Target, a bacterial shikimate kinase: MRIAILGNSGSGKSTLAQWLASTAGAALLDLDTVAWEPGKIAVPRSPEAAAEEVGDFCSRHKKWVVEGCYAGLVSITFARDPLLVFLNPGEEQCVANCQSRPWEPHKYSSQTEQDERLAFLLSWVRQYYSRQGDMSLDGHRECFATYAGQKVEVTAKPRLDPPAPEVLAWLR

Starting design, a 64-residue minibinder: MSRKRRKLEAKLRYAEEKKQFFQMLLARAAMYGTATSEDWKEVKKKFRTWQRLAEKFRKLLEEE

The two are predicted to dock like this:
């Protein structure tokens, strides 16, 4: 099993990836841990270093799940012929999922500060559907269309308990 | 005219890229709760700077 999961923040990538990796005994790579310097807030890693780490991960493990919103980094996995899963439940579902996530910020000094930060997150999540580039609907559709291997676009939350038949097929 | 328009288009493109980068940093920090108030204010200031520059160049292009 080699699976690459692409989609917006709030699309359910992390939940699906963790379930697949745990169920299949596969290695898991969250691309947010690759795109940024370890232990540093808001410091991007060089594109070359990030791509190299993704390639190394795919080489070191026979079974793996890679998930992220970075189409360029997801495409590095294509040399290993994974199943590509594009989670695309739509804007309102992604927004709702982000609003329901537990926030436990230890550094917020007020409710107003917390509300401002949530608003920035939701704005970014909504802009996925209209912006351009590596982390956009158009960029993800281009990446998905270009991949010649096995792929699936998922527009509804995949059932994991019990797993739907198509999800069980992905484990193989 | 054409040269002036191409220069403004390049400036707008660069300003939009910088604006989007800092916007992404704010969104990520909000998602994971990983920025101090000081870091947040600094990144937001950079975002607002590039946002204003992009708006300025967009208006100038509408006048060309």
């Amino acid at each position: 099993m080699r699976i690459a999961i692409l989609g917006n923040s709030g699309s359910g990538k992390s939940t699906l990836a963790q379930w697949l990796a745990s169920t299949a005994g596969a290695a898991l790579l969250d691309l947010d841990t690759v795109a940024w310097e370890p232990g540093k807030i808001a410091v991007p890693r060089s594109p070359e270093a990030a791509a190299e780490e993704v390639g190394d991960f795919c080489s070191r493990h026979k079974k793996w799940v890679v998930e992220g919103c970075y189409a360029g980094l997801v495409s590095i996995t294509f040399a290993r012929d994974p199943l590509l899963v594009f989670l695309n439940p739509g804007e309102e579902q992604c927004v709702a999922n982000c609003q329901s996530r537990p926030w436990e910020p230890h550094k917020y000094s007020s409710q107003t500060e917390q509300d401002e930060r949530l608003a920035f997150l939701l704005s970014w999540v909504r802009q996925y559907y209209s912006r351009q580039g590596d982390m956009s609907l158009d960029g993800h559709r281009e990446c998905f269309a270009t991949y010649a291997g096995q792929k699936v676009e998922v527009t509804a939350k995949p059932r994991l308990d019990p797993p739907a038949p198509e999800v069980l097929a992905w484990l193989r | 005219m054409s040269r002036k328009r191409r220069k403004l288009e390049a400036k707008l493109r660069y300003a939009e890229e910088k604006k989007q980068f800092f916007q992404m940093l704010l969104a990520r920090a909000a998602m994971y709760g990983t920025a101090t108030s000081e870091d947040w204010k600094e990144v937001k200031k950079k975002f607002r700077t590039w946002q204003r520059l992009a708006e300025k160049f967009r208006k100038l292009l509408e006048e060309e």

The binder met the target through two helices and the loop between them. Its first helix lay against target W36, A42, P44, F120, L121 and W124 and reached the acidic D32. Its loop and second helix faced the target helix bearing E113, E116, R117 and F120.

All structures and binding outcomes described here were computational predictions, and none came from an assay. Each mutant was built on the best design so far and compared with it. Substitutions were all in the binder and were carried forward only where stated.

## Mutant 1: R28Y and T34V

Binder R28 had rested against target W36, and T34, in the loop, had only grazed target I41. After R28Y and T34V, the predicted interface was about as stable as before. Y28 kept the contact with W36, and the backbone of V34 formed a hydrogen bond to target R117. A ring could apparently cover the tryptophan much as the long arginine side chain had.

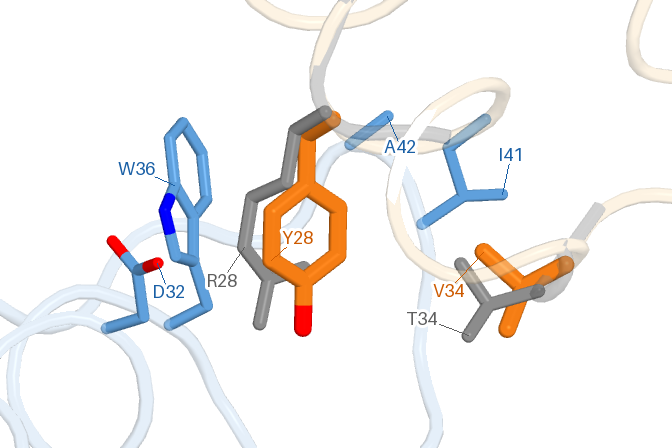
Close-up of R28Y and T34V with target D32, W36, I41 and A42, showing old side chains in gray, new ones in orange and target residues in blue. These views use one predicted model apiece and draw its polar contacts as dashes; only those that persist from model to model count as bonds in the text.

## Mutant 2: L25I and A27E

In the first helix, binder L25 had touched target W36 and A42, and A27 had sat against target L121 and W124. These substitutions made for a far worse predicted binder. I25 kept both neighbors and added target I41, while E27 stayed against L121 and W124 and hydrogen-bonded to target S9. Placing a carboxylate among nonpolar side chains probably cost more than that bond repaid, although I25 may have contributed.

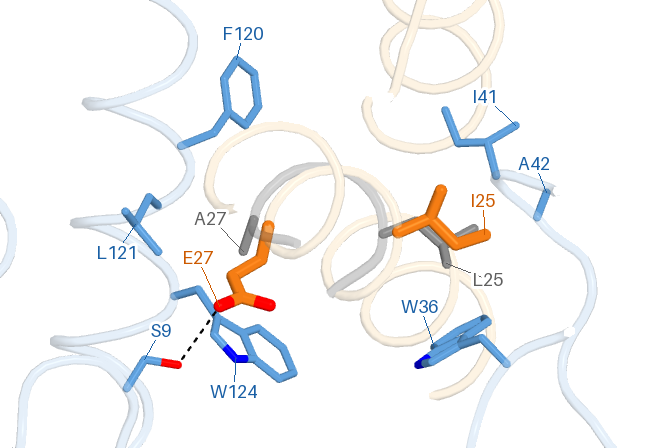
Close-up of L25I and A27E with target S9, W36, I41, A42, L121 and W124.

## Mutant 3: A27L and Y32D

Binder A27 had faced target L121 and W124, and binder Y32 had leaned on target D32 and hydrogen-bonded to it. The mutant was predicted to bind far less tightly than the best design so far. It could not be placed reliably on the target, so its contacts were unknown. Leucine may have crowded the space alanine occupied, and the new aspartate would be expected to repel target D32.

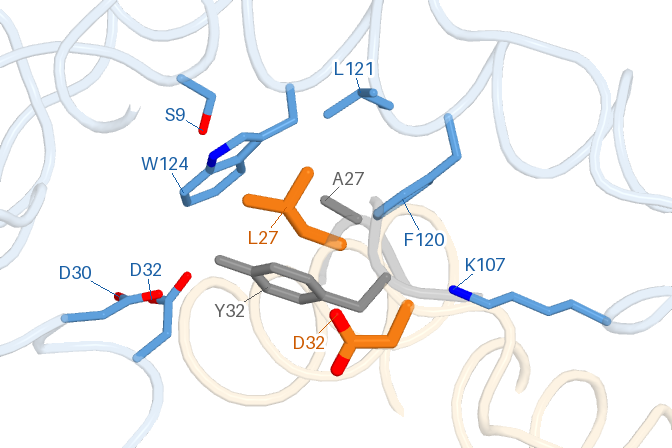
Close-up of A27L and Y32D with target D30, D32, L121 and W124.

## Mutant 4: A27Y and R28E

Binder A27 had adjoined target L121 and W124, with R28 lying along target W36. Predicted affinity was severely compromised by A27Y and R28E, and no dependable binding geometry emerged. Possible causes were the added bulk at position 27 and the charge reversal at position 28, near the acidic target D32.

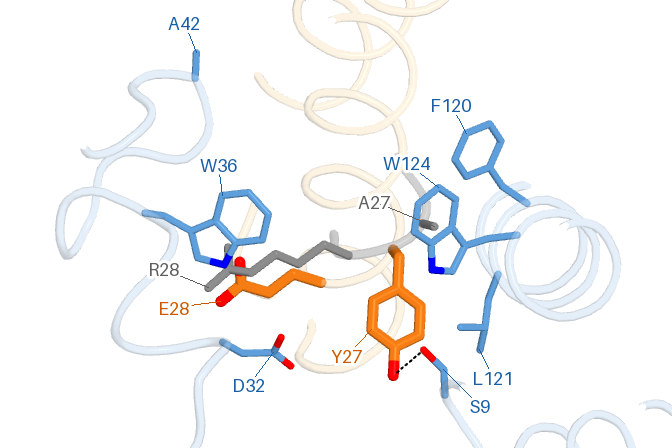
Close-up of A27Y and R28E with target D32, W36, L121 and W124.

## Mutant 5: Q23Y and W40E

Binder Q23 had touched target W124 and hydrogen-bonded to target Q127, while W40, in the second helix, had covered target R117 and F120. Here the substitutions sharply lowered predicted binding and left the binder's position uncertain. Glutamate would cover F120 poorly and bring a negative charge near target E116, and tyrosine might not reproduce the glutamine's hydrogen bond.

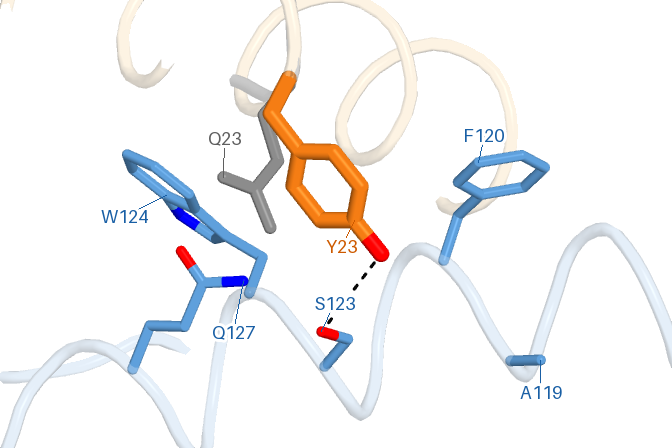
Close-up of Q23Y with target F120, S123, W124 and Q127.

## Mutant 6: L25F and L26P

Binder L25 had contacted target W36 and A42, and L26 had contacted target F120. The modelled interface was much less stable after L25F and L26P, with no trustworthy arrangement of the two chains. Proline lacks the amide hydrogen needed within a helix and probably distorted this one, which obscured any effect of F25.

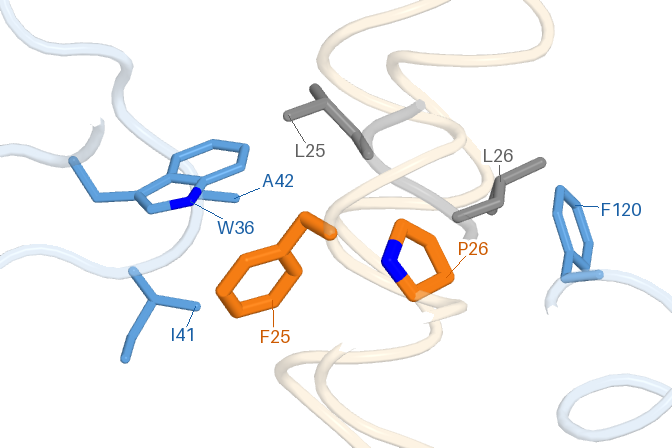
Close-up of L25F and L26P with target W36, I41, A42 and F120.

## Mutant 7: A30F and W40E

Binder A30 and W40 had both touched target R117, and W40 had also met target F120. The pair gave a much poorer predicted binder, for which no reliable complex was obtained. W40E was shared with mutant 5, casting suspicion on the loss of the ring, but F30 could also have been too bulky near the end of the first helix.

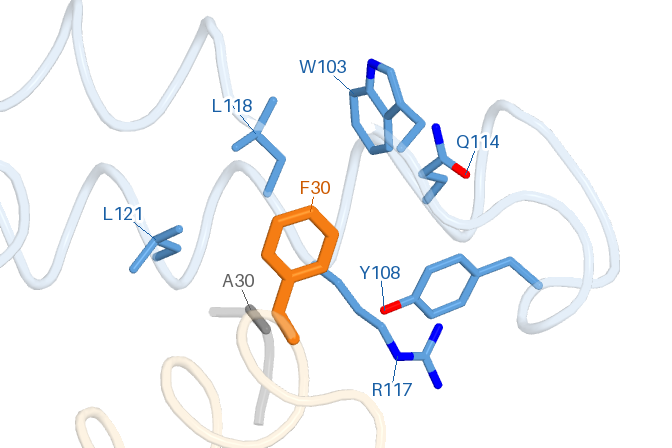
Close-up of A30F with target Y108, R117, L118 and L121.

## Mutant 8: W40D and F47I

In the second helix, binder W40 had spanned target R117 and F120, and F47 had also touched F120. This mutant was expected to bind less tightly than the best design so far. D40 formed a salt bridge with R117 and still reached F120, but I47 made no lasting contact. New contacts appeared with target R131 and I41, while binder M31 left target L121 and the hydrogen bonds to target D32 and E113 disappeared. The salt bridge seemingly could not make up for removing the aromatic side chains around F120.

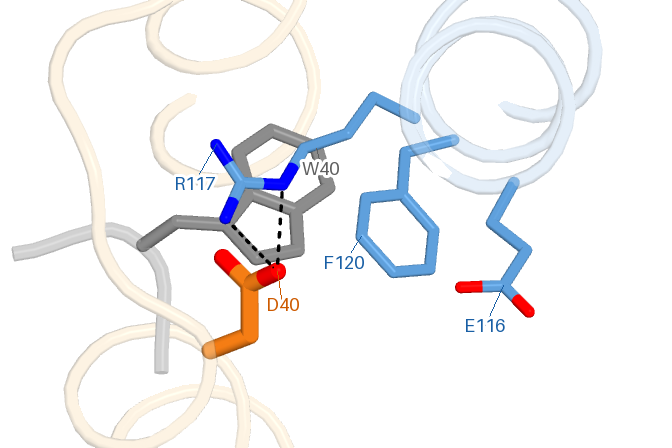
Close-up of W40D with target E116, R117 and F120.

## Mutant 9: A27N and T36D

Binder A27 had nestled against target L121 and W124, and T36, in the loop, had only brushed target R117. Computed affinity was greatly reduced by A27N and T36D, and the binding mode could not be established. A larger, polar amide probably suited the nonpolar surroundings of position 27 poorly, though an effect of D36 on the loop was not excluded.

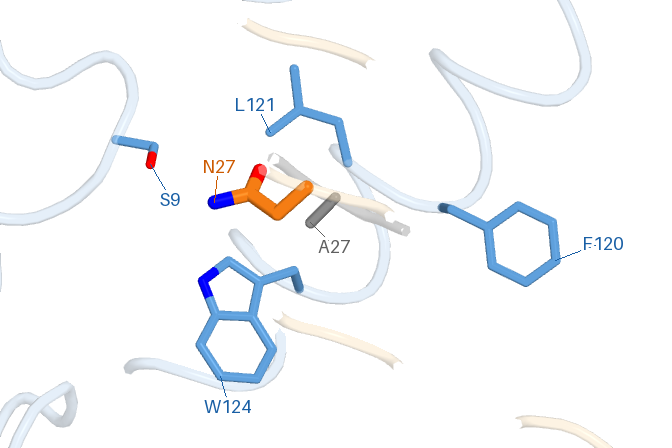
Close-up of A27N with target S9, F120, L121 and W124.

## Mutant 10: A29F and W40F

Binder A29 had made no persistent contact, whereas W40 had lain over target R117 and F120. Here the substitutions raised predicted binding, and both were carried forward into a new best design so far. F29 reached target I41, F40 preserved the tryptophan's contacts, and the backbone of binder T34 gained a hydrogen bond to R117. Added nonpolar burial at I41, with a ring retained at position 40, was a plausible explanation, but neither substitution was tested alone.

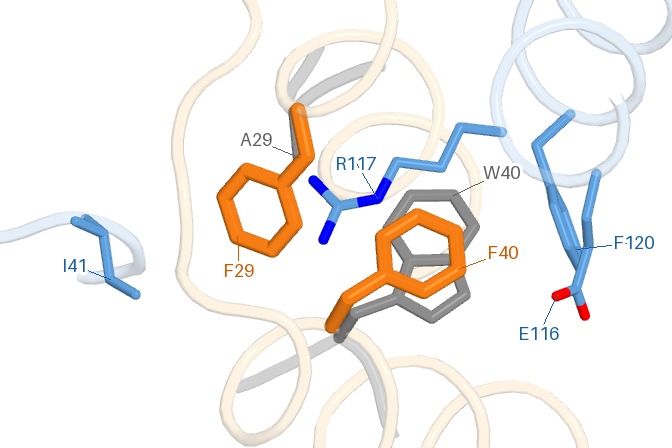
Close-up of W40F and A29F with target I41, E116, R117 and F120.

## Mutant 11: A30I and A35Q

Binder A30 had touched target R117, to which the backbone of A35 had been hydrogen-bonded. With A30I and A35Q, the modelled interface remained about as stable. I30 contacted target R117, F120 and L121 and made a backbone hydrogen bond to target Y108, while Q35 scarcely reached R117. The binder shifted, gaining contacts through Q20 and F22 but losing those of A27, R28 and F29 with target L121, W36 and I41, respectively. Gains and losses appeared to cancel.

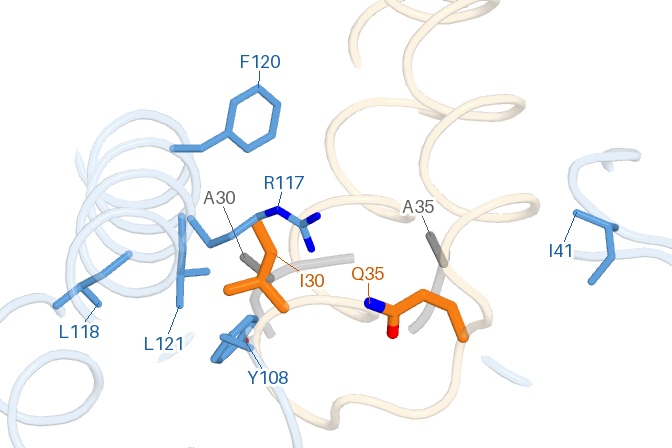
Close-up of A30I and A35Q with target I41, Y108, R117, F120 and L121.

## Mutant 12: R28G and Y32N

In the best design so far, binder R28 had touched target W36 and formed a salt bridge with target D32, which was also hydrogen-bonded to binder Y32. These substitutions made for a worse predicted binder. G28 had no steady partner, and N32 only skimmed target K107. Releasing D32 and uncovering W36 probably explained the decline, and glycine may also have loosened the helix.

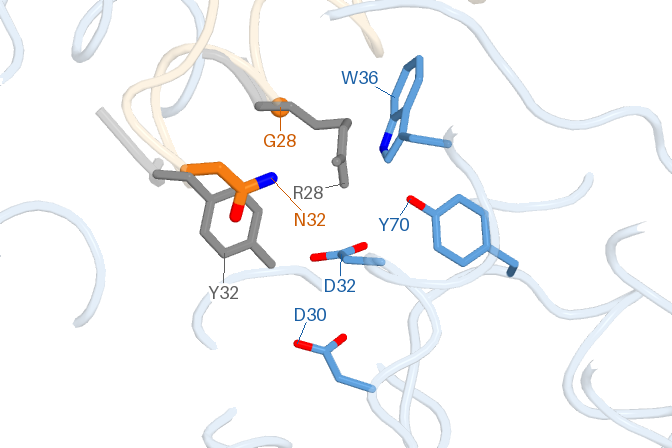
Close-up of R28G and Y32N with target D30, D32, W36 and Y70.

## Mutant 13: A27Y and F29L

Binder A27 had abutted target L121 and W124, and F29 had covered target I41. The complex was predicted to be less tight than that of the best design so far. Y27 kept both neighbors and hydrogen-bonded to target S9, and L29 still touched I41, but binder T34 lost its backbone bond to target R117. Tyrosine could thus be accommodated at position 27, perhaps at the cost of displacing the loop. The smaller side chain at position 29 may also have mattered.

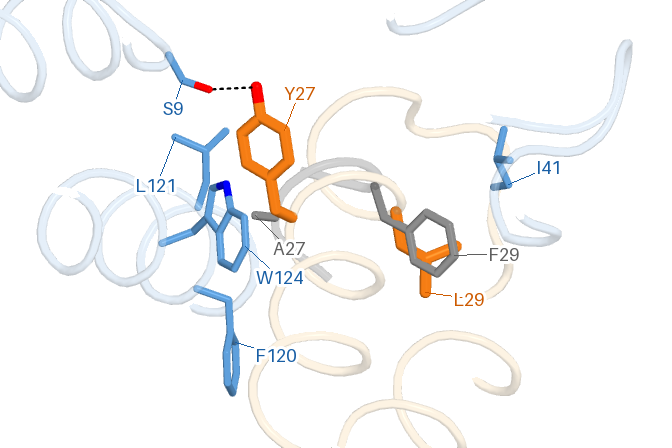
Close-up of A27Y and F29L with target S9, I41, L121 and W124.

## Mutant 14: F21Y and L26F

Binder F21 had rested on target W36 and P44, and L26 on target F120. Predicted affinity was strongly compromised by F21Y and L26F. Y21 hydrogen-bonded to the backbone of target A42 and kept P44 but left W36, while F26 stayed on F120. Binder A30 replaced A27 and M31 against target L121, R28 bonded to the backbone of target I41, and T34 lost its bond to target R117. The larger side chains may have pushed the first helix out of its close fit.

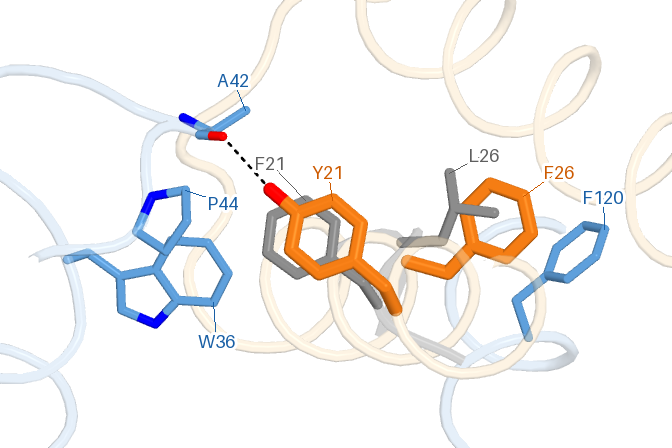
Close-up of F21Y and L26F with target W36, A42, P44 and F120.

## Mutant 15: A30L and K44L

Binder A30 had met target R117, while K44 had lain along target F120 and formed a salt bridge with target E116. Here the substitutions greatly lowered predicted binding. L30 touched target R117, F120 and L121 and made a backbone hydrogen bond to target R101, and L44 retained only F120. Despite new contacts elsewhere, binder A27, Y32 and T34 lost their links to target L121, D32 and R117, respectively. Since the similarly sized I30 had been tolerated in mutant 11, the missing salt bridge was a likely contributor, alongside the rearrangement.

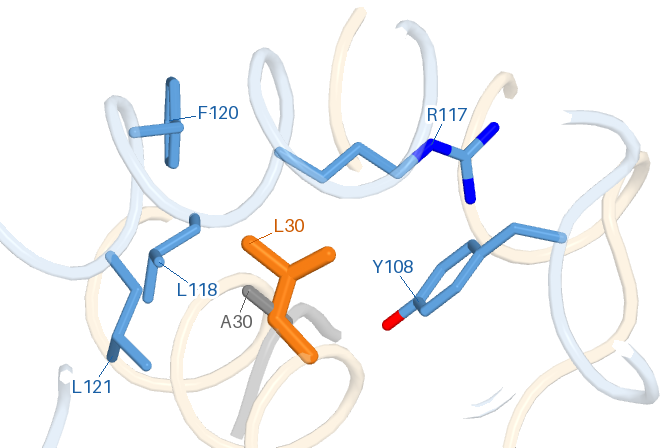
Close-up of A30L with target Y108, R117, L118, F120 and L121.

## Mutant 16: Q23H and M31K

Binder Q23 had contacted target W124 and hydrogen-bonded to target Q127, and M31 had touched target L121. The predicted interface was more stable after Q23H and M31K, and this mutant became the best design so far. H23 lay against target S123 and W124, with hydrogen bonds to S123, Q127 and the backbone of F120 and W124. K31 formed a salt bridge with target D32 and a backbone hydrogen bond to target R101, while binder A30 took over the contact with L121. A compact polar ring and a complementary charge both plausibly helped, in unknown proportions.

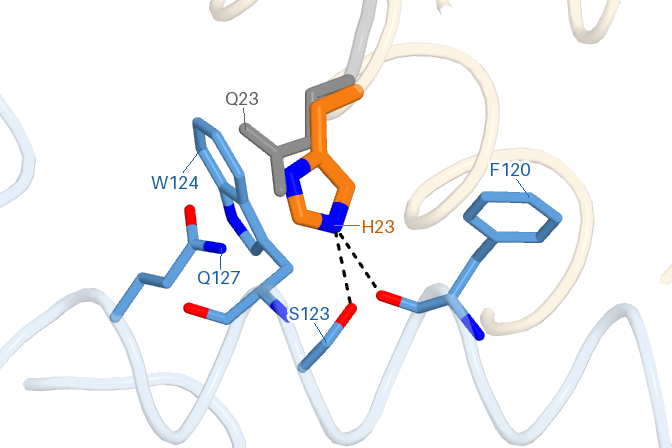
Close-up of Q23H with target F120, S123, W124 and Q127.

## Mutant 17: Q20N and S37K

Binder Q20 had touched target W124, and S37, at the start of the second helix, had hydrogen-bonded to target E113. The substitutions left predicted binding essentially unchanged. N20 still met W124, and K37 lay against E113 while bonding to target S109. Binder H23 added packing against target Q127, but A30 left target L121 and T36 lost a backbone bond to target R117. Both substituted positions seemed to accept alternative polar side chains.

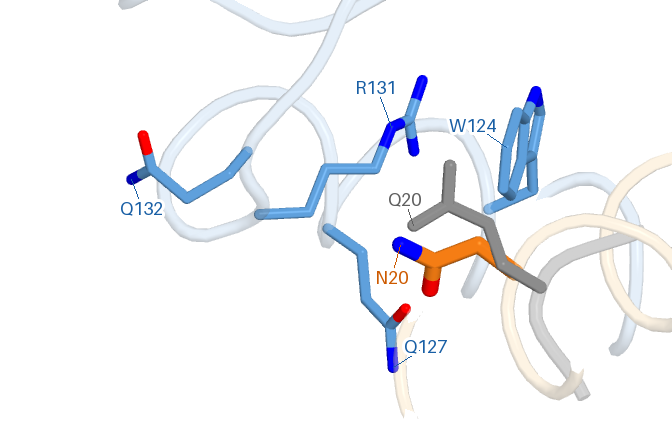
Close-up of Q20N with target W124, Q127, R131 and Q132.

## Mutant 18: R28K and F40Y

Binder R28 had lain on target W36, and F40 on target E116, R117 and F120. The mutant was expected to bind about as tightly as the best design so far. K28 exchanged W36 for a salt bridge with target D32. Y40 kept the phenylalanine's contacts, reached target E113 and hydrogen-bonded to E116. Binder K31, however, came close to target K13, and repulsion between these lysines may have helped offset the gains.

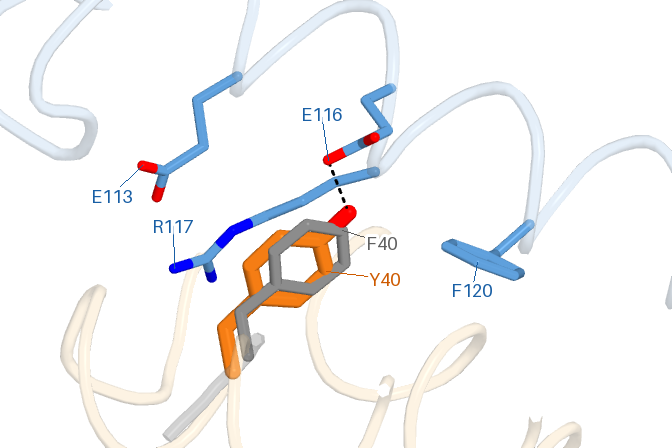
Close-up of F40Y with target E113, E116, R117 and F120.

## Mutant 19: F21Y and A27T

Binder F21 had contacted target W36 and P44, and A27 had contacted target L121 and W124. Computed affinity was reduced by F21Y and A27T. Both new residues kept those partners, and Y21 again bonded to the backbone of target A42. Binder H23 moved against target F120 but lost its bonds to Q127 and the W124 backbone, and A30 left L121. The branched threonine or the added tyrosine hydroxyl may have nudged the helix enough to disturb the histidine.

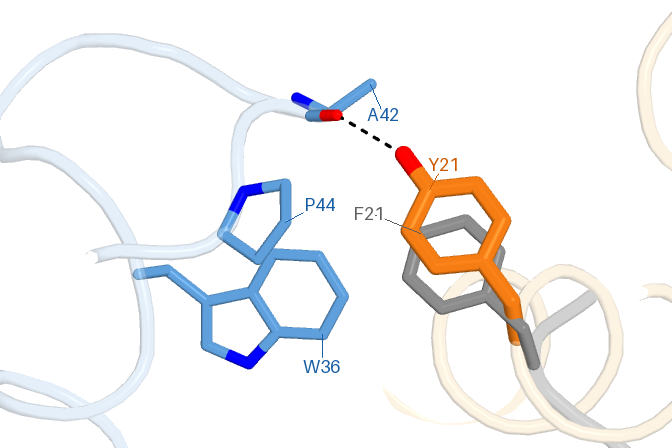
Close-up of F21Y with target W36, A42 and P44.

## Final design

The best design overall was mutant 16, carrying Q23H, A29F, M31K and W40F. It was predicted to bind far better than the starting design, and its interface was modelled with confidence.

Final sequence: MSRKRRKLEAKLRYAEEKKQFFHMLLARFAKYGTATSEDFKEVKKKFRTWQRLAEKFRKLLEEE

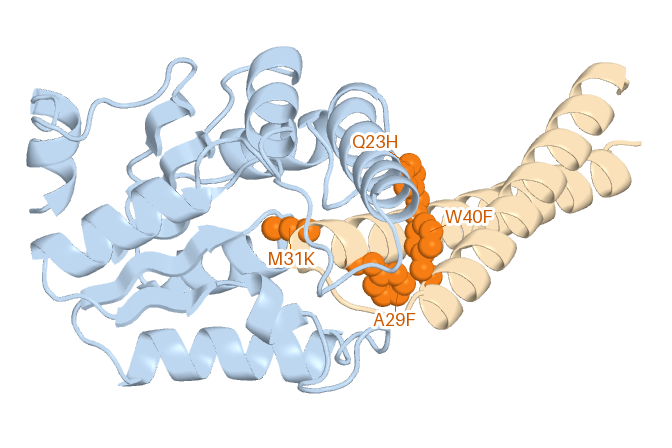
The final complex, with the target in pale blue, the binder in pale orange and the side chains that differ from the start as orange spheres.

## What the predictions favored

Because substitutions came in pairs, preferences at single positions remained inferences. The predictions favored a close-fitting nonpolar face on the first helix, with binder F21, M24 and L25 around target W36, L26 on target F120, and F29 on target I41. Alanine was preferred at position 27, against target L121 and W124, where every mutant with a larger residue fared worse. Enlarging A30 brought no predicted gain.

Around this face, the predictions favored binder H23 beside target S123 and Q127, and K31 and Y32 beside target D32. Position 28 accepted arginine, lysine or tyrosine, long side chains able to reach target W36 or D32. The loop held target R117 through backbone hydrogen bonds. On the second helix, the favored arrangement was an aromatic ring at position 40 over target R117 and F120, binder F47 beside F120, and binder K44 paired with target E116.

The predictions argued against acidic residues at binder positions 27, 28, 32 and 40, proline or glycine within the first helix, tyrosine at position 21, and removal of the charge at position 44. New hydrogen bonds and salt bridges were generally not enough when they came at the expense of the existing fit.